# Fitting an antibody Fv to an archaeal DNA polymerase beta subunit

The surface covered by this antibody Fv lies on an archaeal DNA polymerase beta subunit, possibly a single domain of it. It runs across several strands and onto neighboring helices and loops, mixing nonpolar side chains with acidic and basic ones. All structures and outcomes here are model-based predictions, untested by experiment.

Target sequence: MIELARSWVSSLGFEVSAFLVGSYARGDFNLWSDVDIVLVSDVFSGNPLKRLENLDPPPGFQVIPLTVSEFRRLVEKRNPLAMEALEHGVVLRDDLRIRGGV

Starting Fv: VH: QVQLQESGAGLVKPSETLSLTCGVAGGVMSLYAWSWIRQPPGKGLEWIGEIFRIRRTNYNPSLKSRVTISVDTSKSQFSLKLSSVTAADTAVYYCARPDGILPFIHGPYYWGQGTLVTVSS VL: DIQMTQSPSILSASVGDRVTITCRASQSINTFFAWYQQKPGKAPTLVIYDTTKLQSGVPSRFSGTESGTEFTLTISSLQPDDFATYYCQQSSWTTSTFGQGTKLEIK

In silico complex, binder last:
């Protein structure tokens, strides 16, 4: 599951940071559980449909596409999703160096 | 154009299960959170819960033991079940979704018209 | 759980007045606020999301602010269409809570 997520994220043709969250944060390592992937990139717009257009994640993946400013606001508010991505999530890709300077 | 409509029995007996369905037109169910909110006559709004992008449910802690929210993507519907109802559960029930991907940021924006459910012996 | 108190419960005002409605939350961390307007017999309509951002189609006389745990809706010059009941909503990653409501009445 993690390696499939890493492979898919590596195939994305734009600058992005990506973190595996959800099941990992809850301590639930069921191989059949859905996987939450937080994507952070300035490629994303305000339109939710356009953010998900042409991403085409593998079955069972839930993708949460955030702009850099949205991610920063979630961190400022100590939102659990953003804090998990910063502190405990599995780094899949980190072009923006969100975890790289930590 | 996004449209939401509640349906279900308008009268439920005490101790039974309240069951409502929200039909969705003009949206992609897997993209959004889908919420249930209720309002007792003459009173304020109460958030019941949501199902986030077809799999993650969040419930009002005061109702959590009695609430189930589920989705049927093949029918473009999501549902509320509230077990063991009493007169305190009499309310107008609304379904809703946000105008954005993150429900806690954007809040419910598209609302159904609401349906009154009366709990009466 | 985040506790919320909305005040006042009833606000009497005249057209042209500046009015302010306040919600106080038990914490400011992991909280996002929205404000809703509701007219009798109708579903609520979203006015402010993400604490300060004006929803599309809402007149610019509406604004939202935050200071610590205090969240405020302001109408800068009250219009006849603005007499309604207003609710704040606090949302987090896992839960949401509405305020008790403020009925804005004609004086």
């Amino acid at each position: 599951m993690i390696e499939l997520a890493r492979s898919w994220v590596s195939s994305l043709g734009f600058e992005v940071s990506a973190f595996l969250v959800g099941s990992y944060a809850r301590g639930d390592f069921n191989l059949w559980s859905d996987v939450d992937i937080v994507l952070v990139s300035d490629v994303f717009s305000g339109n939710p449909l356009k953010r998900l257009e042409n991403l085409d994640p593998p079955p069972g993946f839930q993708v949460i596409p955030l702009t850099v400013s949205e991610f920063r606001r979630l961190v400022e508010k100590r939102n659990p999703l953003a804090m998990e991505a910063l502190e405990h999530g599995v780094v899949l890709r980190d072009d923006l160096r969100i975890r790289g300077g930590v | 154009q996004v449209q939401l409509q509640e349906s279900g029995a308008g009268l439920v007996k005490p101790s039974e299960t309240l069951s409502l369905t929200c039909g969705v037109a003009g949206g992609v169910m897997s993209l959004y959170a889908w919420s249930w909110i209720r309002q007792p006559p003459g009173k304020g709004l109460e958030w019941i819960g949501e199902i986030f992008r077809i799999r993650r449910t969040n419930y009002n802690p005061s109702l959590k033991s009695r609430v189930t929210i589920s989705v049927d993507t093949s029918k473009s519907q999501f549902s509320l079940k509230l077990s063991s109802v009493t007169a305190a559960d009499t309310a107008v029930y609304y379904c809703a979704r946000p105008d954005g991907i993150l429900p806690f940021i954007h809040g419910p924006y598209y609302w159904g018209q609401g349906t009154l459910v009366t709990v009466s012996s | 759980d985040i506790q919320m108190t909305q005040s006042p419960s009833i606000l009497s005002a005249s057209v042209g007045d500046r009015v302010t409605i306040t919600c106080r939350a038990s914490q400011s961390i992991n909280t996002f606020f929205a404000w809703y307007q509701q007219k009798p017999g109708k579903a609520p309509t979203l006015v402010i999301y993400d604490t300060t951002k004006l929803q599309s189609g809402v007149p610019s006389r509406f604004s939202g602010t935050e200071s610590g745990t205090e969240f405020t809706l302001t109408i800068s010059s009250l219009q006849p269409d603005d007499f309604a009941t207003y609710y704040c909503q606090q949302s987090s990653w896992t839960t949401s809570t509405f305020g008790q409501g403020t009925k804005l009445e004609i004086k």

Numbering is sequential along each chain and follows no antibody scheme. Binder residues are marked heavy or light; all others belong to the target.

## 1. Light position 30

The mutant changing light asparagine 30 to aspartate is set against the starting design, and its predicted binding is far superior. Both versions of this CDR-L1 residue form a backbone hydrogen bond with target Lys77 and rest against Pro80, but aspartate also hydrogen-bonds to Asn79 and packs against it.

Elsewhere, heavy Arg53 gains contact with target Gln62 and light Phe32 with Arg73, while heavy Arg56 loses its salt bridge to Asp36 and light Ile29 leaves Arg78. The new hydrogen bond and a negative charge beside a basic stretch probably outweigh these losses. This mutant becomes the current lead.

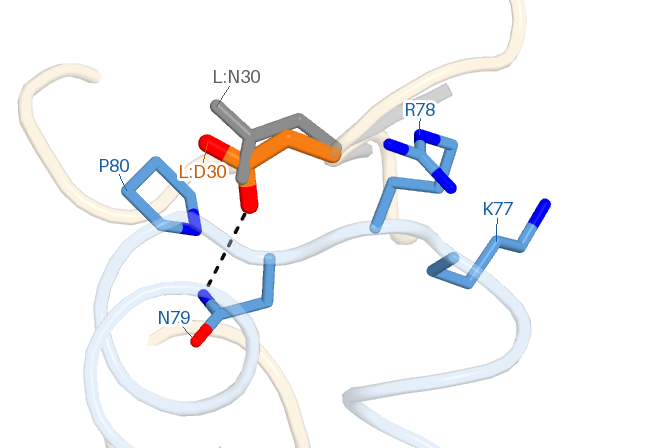
Light asparagine 30 (gray) to aspartate (orange), with target Lys77, Arg78, Asn79 and Pro80 in blue. The close-ups each come from a single predicted structure, whose polar contacts are dashed; a bond that most other predictions lack is treated as absent in the text.

## 2. Heavy position 101 and light position 50

If the current lead changes heavy isoleucine 101 to arginine and light aspartate 50 to proline, its complex is expected to form far less readily. Heavy Ile101, in CDR-H3, lies against target Pro48 and Pro65, and light Asp50, in CDR-L2, forms a salt bridge with Arg73. The mutant cannot be placed reliably. A charge between nonpolar rings or the missing salt bridge could be responsible, and neither change is kept.

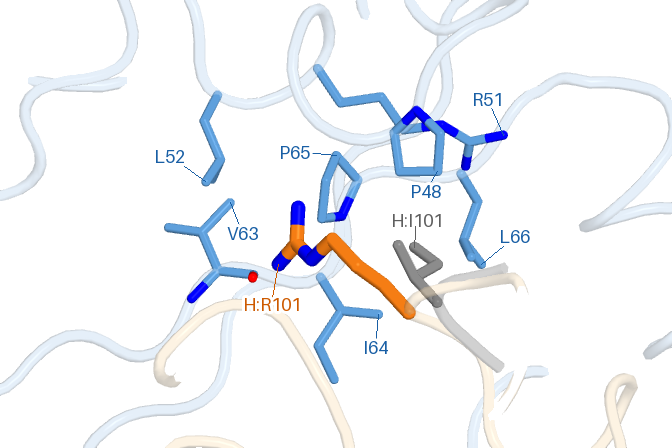
Heavy isoleucine 101 to arginine, laid onto the earlier pose beside target Pro48 and Pro65.

## 3. Heavy position 55

When heavy arginine 55 is changed to threonine, predicted binding declines sharply. This CDR-H2 arginine lies along target Asp34 and Gln62 and forms salt bridges with Asp34 and Asp36. Threonine, apparently too short to replace it, only grazes Gln62. The binder also shifts, bringing light Lys53 near the similarly charged target Arg73. The lead keeps arginine.

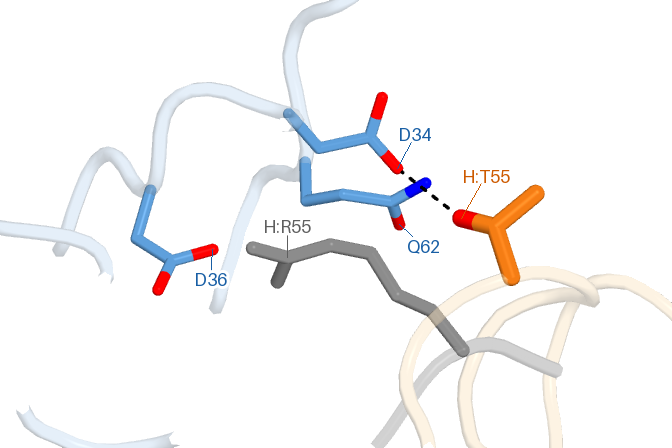
Heavy arginine 55 to threonine, with target Asp34, Asp36 and Gln62.

## 4. Light positions 29 and 32

Modeled here are light isoleucine 29 to threonine and light phenylalanine 32 to glutamate, which together appear to impair binding severely. In the lead's CDR-L1, light Ile29 only brushes target Lys77, whereas light Phe32 rests on Arg73, Leu74 and Lys77. No dependable complex emerges for the mutant. Losing the ring is the likelier cause, although the pair does not isolate it. Both changes are dropped.

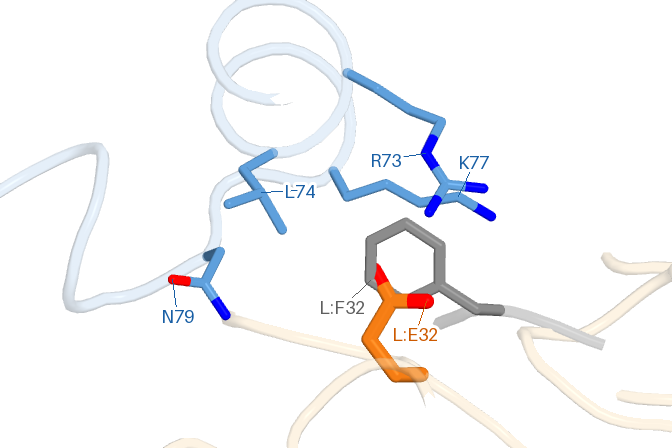
Light phenylalanine 32 to glutamate, with target Arg73, Leu74 and Lys77.

## 5. Heavy position 28

The binder is altered by changing heavy valine 28 to isoleucine, and its predicted grip stays about as it was. Valine, in CDR-H1, touches target Leu49, while isoleucine finds no lasting partner. Heavy Arg55 also loses its salt bridge to target Asp36. Neither contact seems essential, and the lead is unchanged.

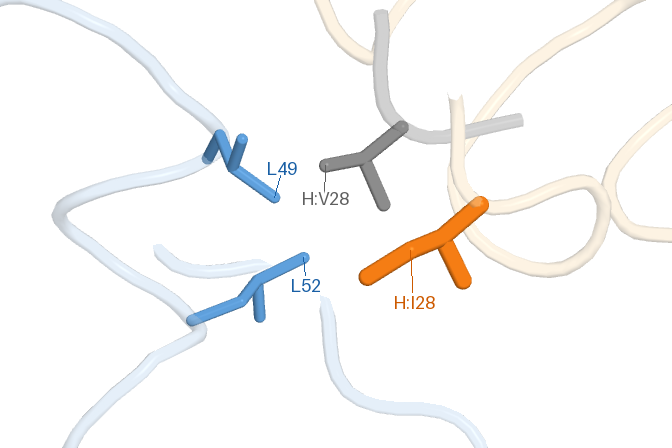
Heavy valine 28 to isoleucine, with target Leu49 and Leu52.

## 6. Heavy position 55

The mutant changing heavy arginine 55 to aspartate is set against the current lead, and its computed binding is far inferior. Arginine pairs with target Asp34 and Asp36, whereas the mutant has no trustworthy placement. Aspartate is presumably both too short for the site and repelled by those carboxylates. It is not adopted.

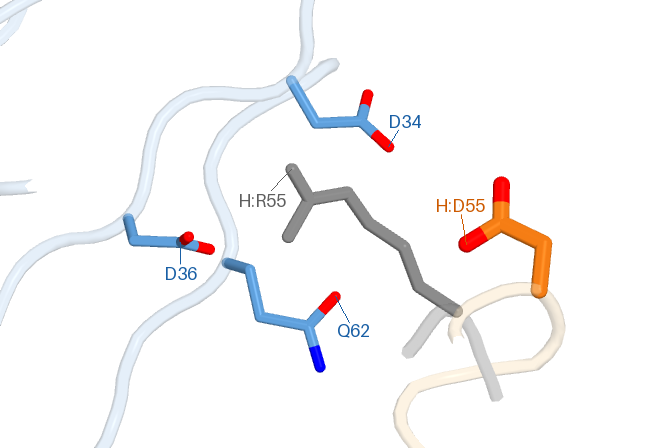
Heavy arginine 55 to aspartate, laid onto the earlier pose beside target Asp34, Asp36 and Gln62.

## 7. Heavy position 102

If heavy leucine 102 is changed to valine, the complex is predicted to form far less readily. Leucine extends from CDR-H3 to target Leu66. Valine is also nonpolar, but it is shorter and branches nearer the backbone, so it may miss that contact or distort the loop. The mutant's structure is too uncertain to say which. Leucine stays.

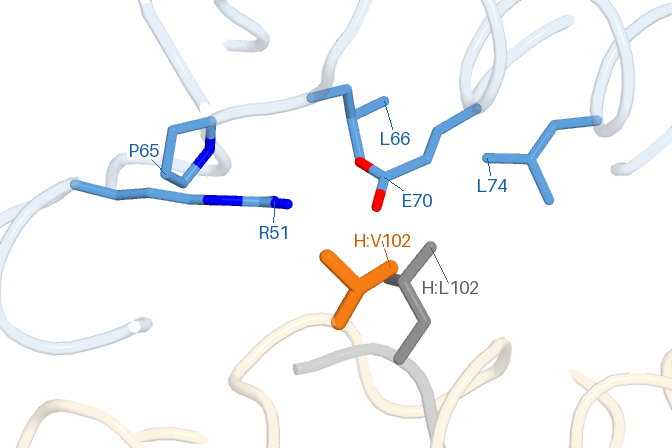
Heavy leucine 102 to valine, with target Pro65, Leu66 and Leu74.

## 8. Heavy position 101 and light position 32

When heavy isoleucine 101 to phenylalanine and light phenylalanine 32 to proline are introduced, modeled binding declines steeply. The original residues meet target Pro48 and Pro65 on the heavy side and Arg73, Leu74 and Lys77 on the light side; the new contacts cannot be assigned reliably. Phenylalanine may crowd the target prolines, while proline removes an aromatic surface and constrains CDR-L1. Either could explain the result, and both are discarded.

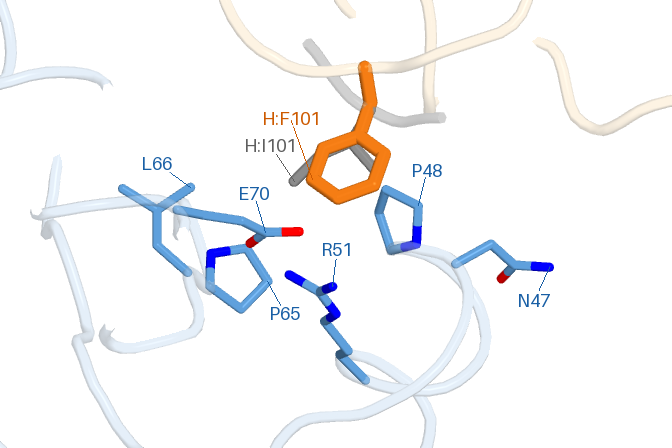
Heavy isoleucine 101 to phenylalanine, with target Pro48, Arg51 and Pro65.

## 9. Heavy position 31 and light position 29

This mutant models heavy leucine 31 to alanine with light isoleucine 29 to glutamate, and the pair appears to enhance binding. Heavy Leu31, in CDR-H1, touches target Pro48, Leu49 and Leu52, of which alanine retains only Leu49. Where light Ile29 skims target Lys77, glutamate lies against Arg78 and forms a salt bridge with it. That bridge is a plausible source of the gain, though neither change is tested alone. Both carry forward in the new lead.

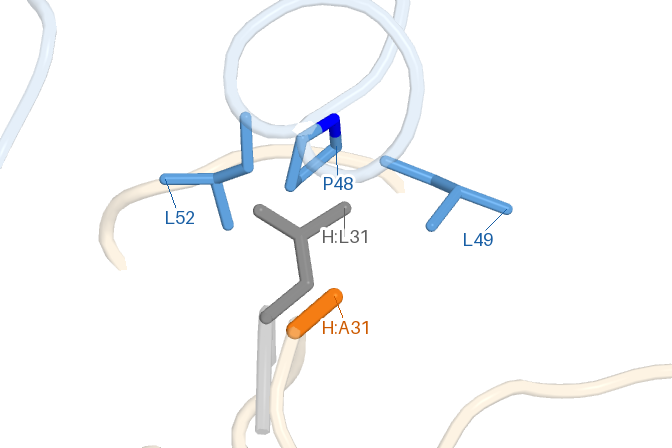
Heavy leucine 31 to alanine, with target Pro48, Leu49 and Leu52.

## 10. Heavy position 101 and light position 94

The binder is altered by changing heavy isoleucine 101 to valine and light threonine 94 to tyrosine. Its computed grip remains much the same. Heavy Val101 keeps target Pro48 and trades Pro65 for Arg51. In CDR-L3, light Tyr94 reaches target Pro80, where threonine has no stable contact. The rearrangement brings no net benefit, so the lead stands.

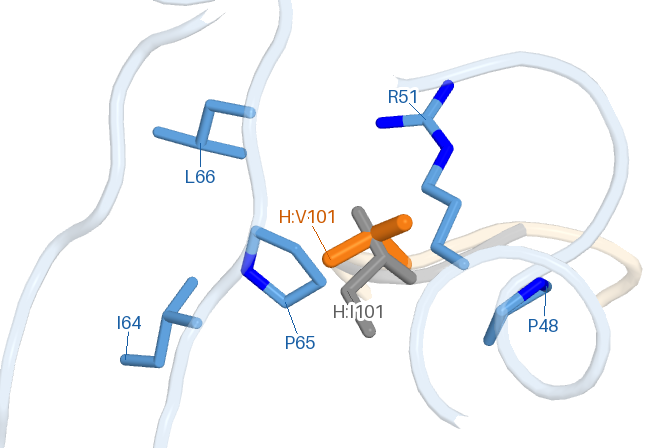
Heavy isoleucine 101 to valine, with target Pro48, Arg51 and Pro65.

## 11. Heavy position 55

The mutant changing heavy arginine 55 to tryptophan is set against the current lead, and its predicted binding is nearly indistinguishable. The salt bridge to target Asp34 disappears, as does the contact of heavy Arg53 with Gln62. In exchange, tryptophan lies against Asp36 and Gln62 and hydrogen-bonds to the latter. Taken with threonine and aspartate, this suggests that the position needs reach and hydrogen bonding more than positive charge itself. The lead retains arginine.

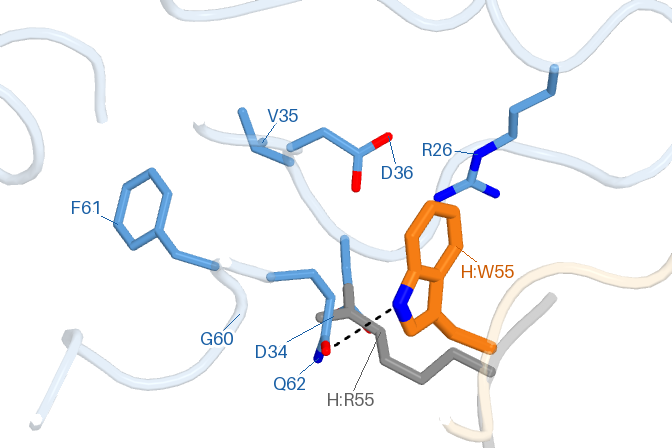
Heavy arginine 55 to tryptophan, with target Asp34, Asp36 and Gln62.

## 12. Heavy position 101 and light position 51

If the lead changes heavy isoleucine 101 to valine and light threonine 51 to aspartate, its complex is expected to form about as readily. Valine again exchanges target Pro65 for Arg51. In CDR-L2, aspartate replaces a hydrogen bond to target Arg73 with salt bridges to Arg73 and Lys77. However, Lys77 loses its hydrogen bond with light Ser28 and its salt bridge with light Glu66, so the new acid may simply compete for an occupied partner. Neither change is retained.

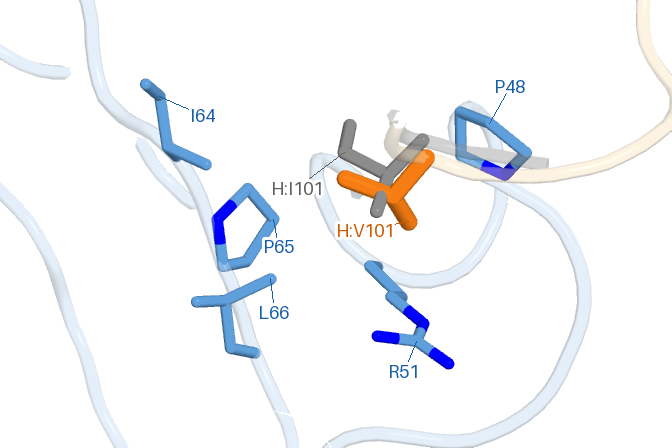
Heavy isoleucine 101 to valine, near target Pro48, Arg51 and Pro65.

## 13. Heavy position 53 and light position 29

When heavy arginine 53 to tyrosine and light glutamate 29 to aspartate are introduced, predicted binding declines greatly. Heavy Arg53, in CDR-H2, touches target Leu52 and Gln62 and hydrogen-bonds to the backbone of Val63; tyrosine keeps only Leu52. Light Asp29 preserves both the packing and the salt bridge with target Arg78. Suspicion therefore falls on the heavy change, without proof, and the lead stands.

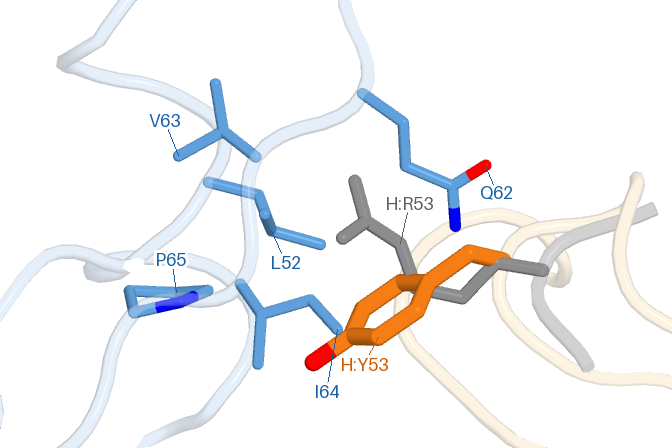
Heavy arginine 53 to tyrosine, with target Leu52, Gln62 and Val63.

## 14. Light positions 30 and 32

Modeled in this case are light aspartate 30 to asparagine and light phenylalanine 32 to methionine, which appear to impair binding. Asparagine gives up the hydrogen bond and packing with target Asn79, and methionine keeps Arg73 and Lys77 but misses Leu74. Light Thr51 also loses its hydrogen bond to target Arg73.

New contacts from heavy Arg56, Phe104 and Ile105 to target Asp36, Lys77 and Glu70, respectively, seem not to compensate. The first mutant suggests that removing aspartate contributes, while methionine's own effect is unresolved. Both changes are set aside.

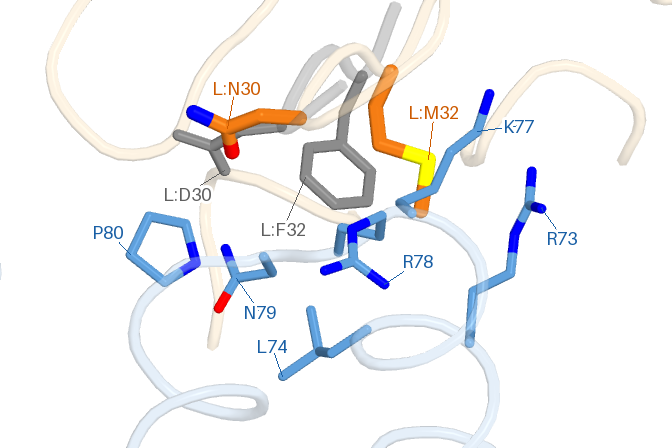
Light aspartate 30 to asparagine and light phenylalanine 32 to methionine, with target Arg73, Leu74, Lys77 and Asn79.

## 15. Heavy position 31

The binder is altered by changing heavy alanine 31 to valine, and its modeled grip is essentially unchanged. Valine adds target Pro48 and Leu52 to alanine's contact with Leu49. Extra nonpolar contact apparently earns little here, and alanine stays.

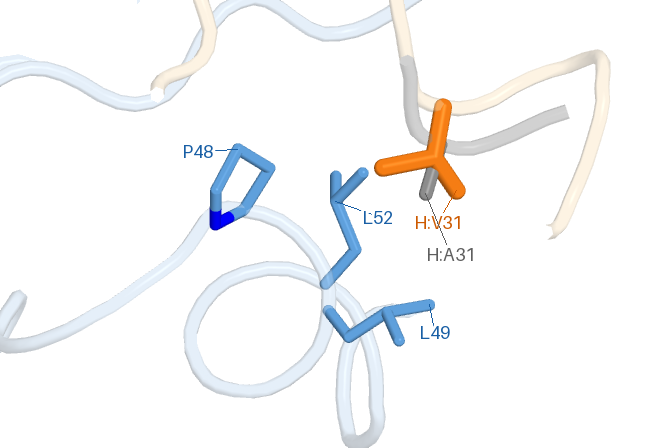
Heavy alanine 31 to valine, with target Pro48, Leu49 and Leu52.

## The resulting design

The best design is mutant 9, which carries light asparagine 30 to aspartate, light isoleucine 29 to glutamate and heavy leucine 31 to alanine. It is predicted to bind far better than the starting Fv, and its interface is modeled with confidence.

Final Fv: VH: QVQLQESGAGLVKPSETLSLTCGVAGGVMSAYAWSWIRQPPGKGLEWIGEIFRIRRTNYNPSLKSRVTISVDTSKSQFSLKLSSVTAADTAVYYCARPDGILPFIHGPYYWGQGTLVTVSS VL: DIQMTQSPSILSASVGDRVTITCRASQSEDTFFAWYQQKPGKAPTLVIYDTTKLQSGVPSRFSGTESGTEFTLTISSLQPDDFATYYCQQSSWTTSTFGQGTKLEIK

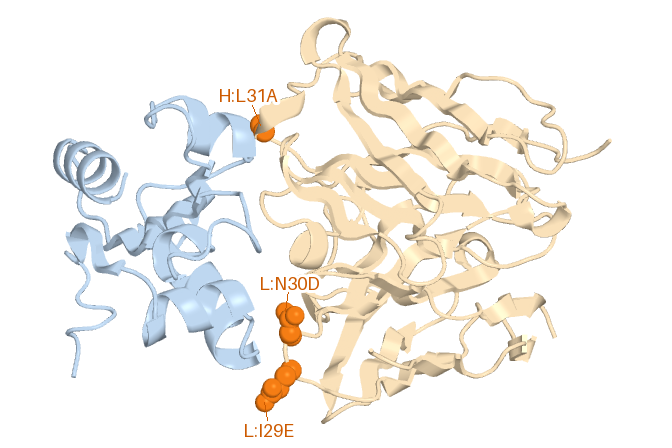
The whole final complex, with the target pale blue, the binder pale orange and side chains that differ from the start as orange spheres.

## What this target asks of a binder

On the light chain, the predictions favor acidic residues facing the target's basic stretch of Arg73, Lys77 and Arg78. Light Asp30, which also bonds to target Asn79, has the clearest support; light Glu29 is supported as half of a pair. Light Asp50 and Glu66 already engage target Arg73 and Lys77, and a further acid there shows no gain in the one pairing tried. Light Phe32 seems worth keeping, although it is never changed alone.

On the heavy chain, they favor leucine at 102 against target Leu66 and Leu74, and a large hydrogen-bonding residue, arginine or tryptophan, at 55. Paired changes also point to isoleucine or valine at heavy 101 and to arginine at heavy 53, where it reaches the target backbone. Heavy 28 and 31 tolerate modest aliphatic exchanges.

The models argue most directly against short or acidic residues at heavy 55 and valine at heavy 102. Less certainly, they disfavor charged or aromatic bulk at heavy 101 and proline in the contacting light loops. Added contacts alone do not ensure better predicted binding, especially when they displace existing ones.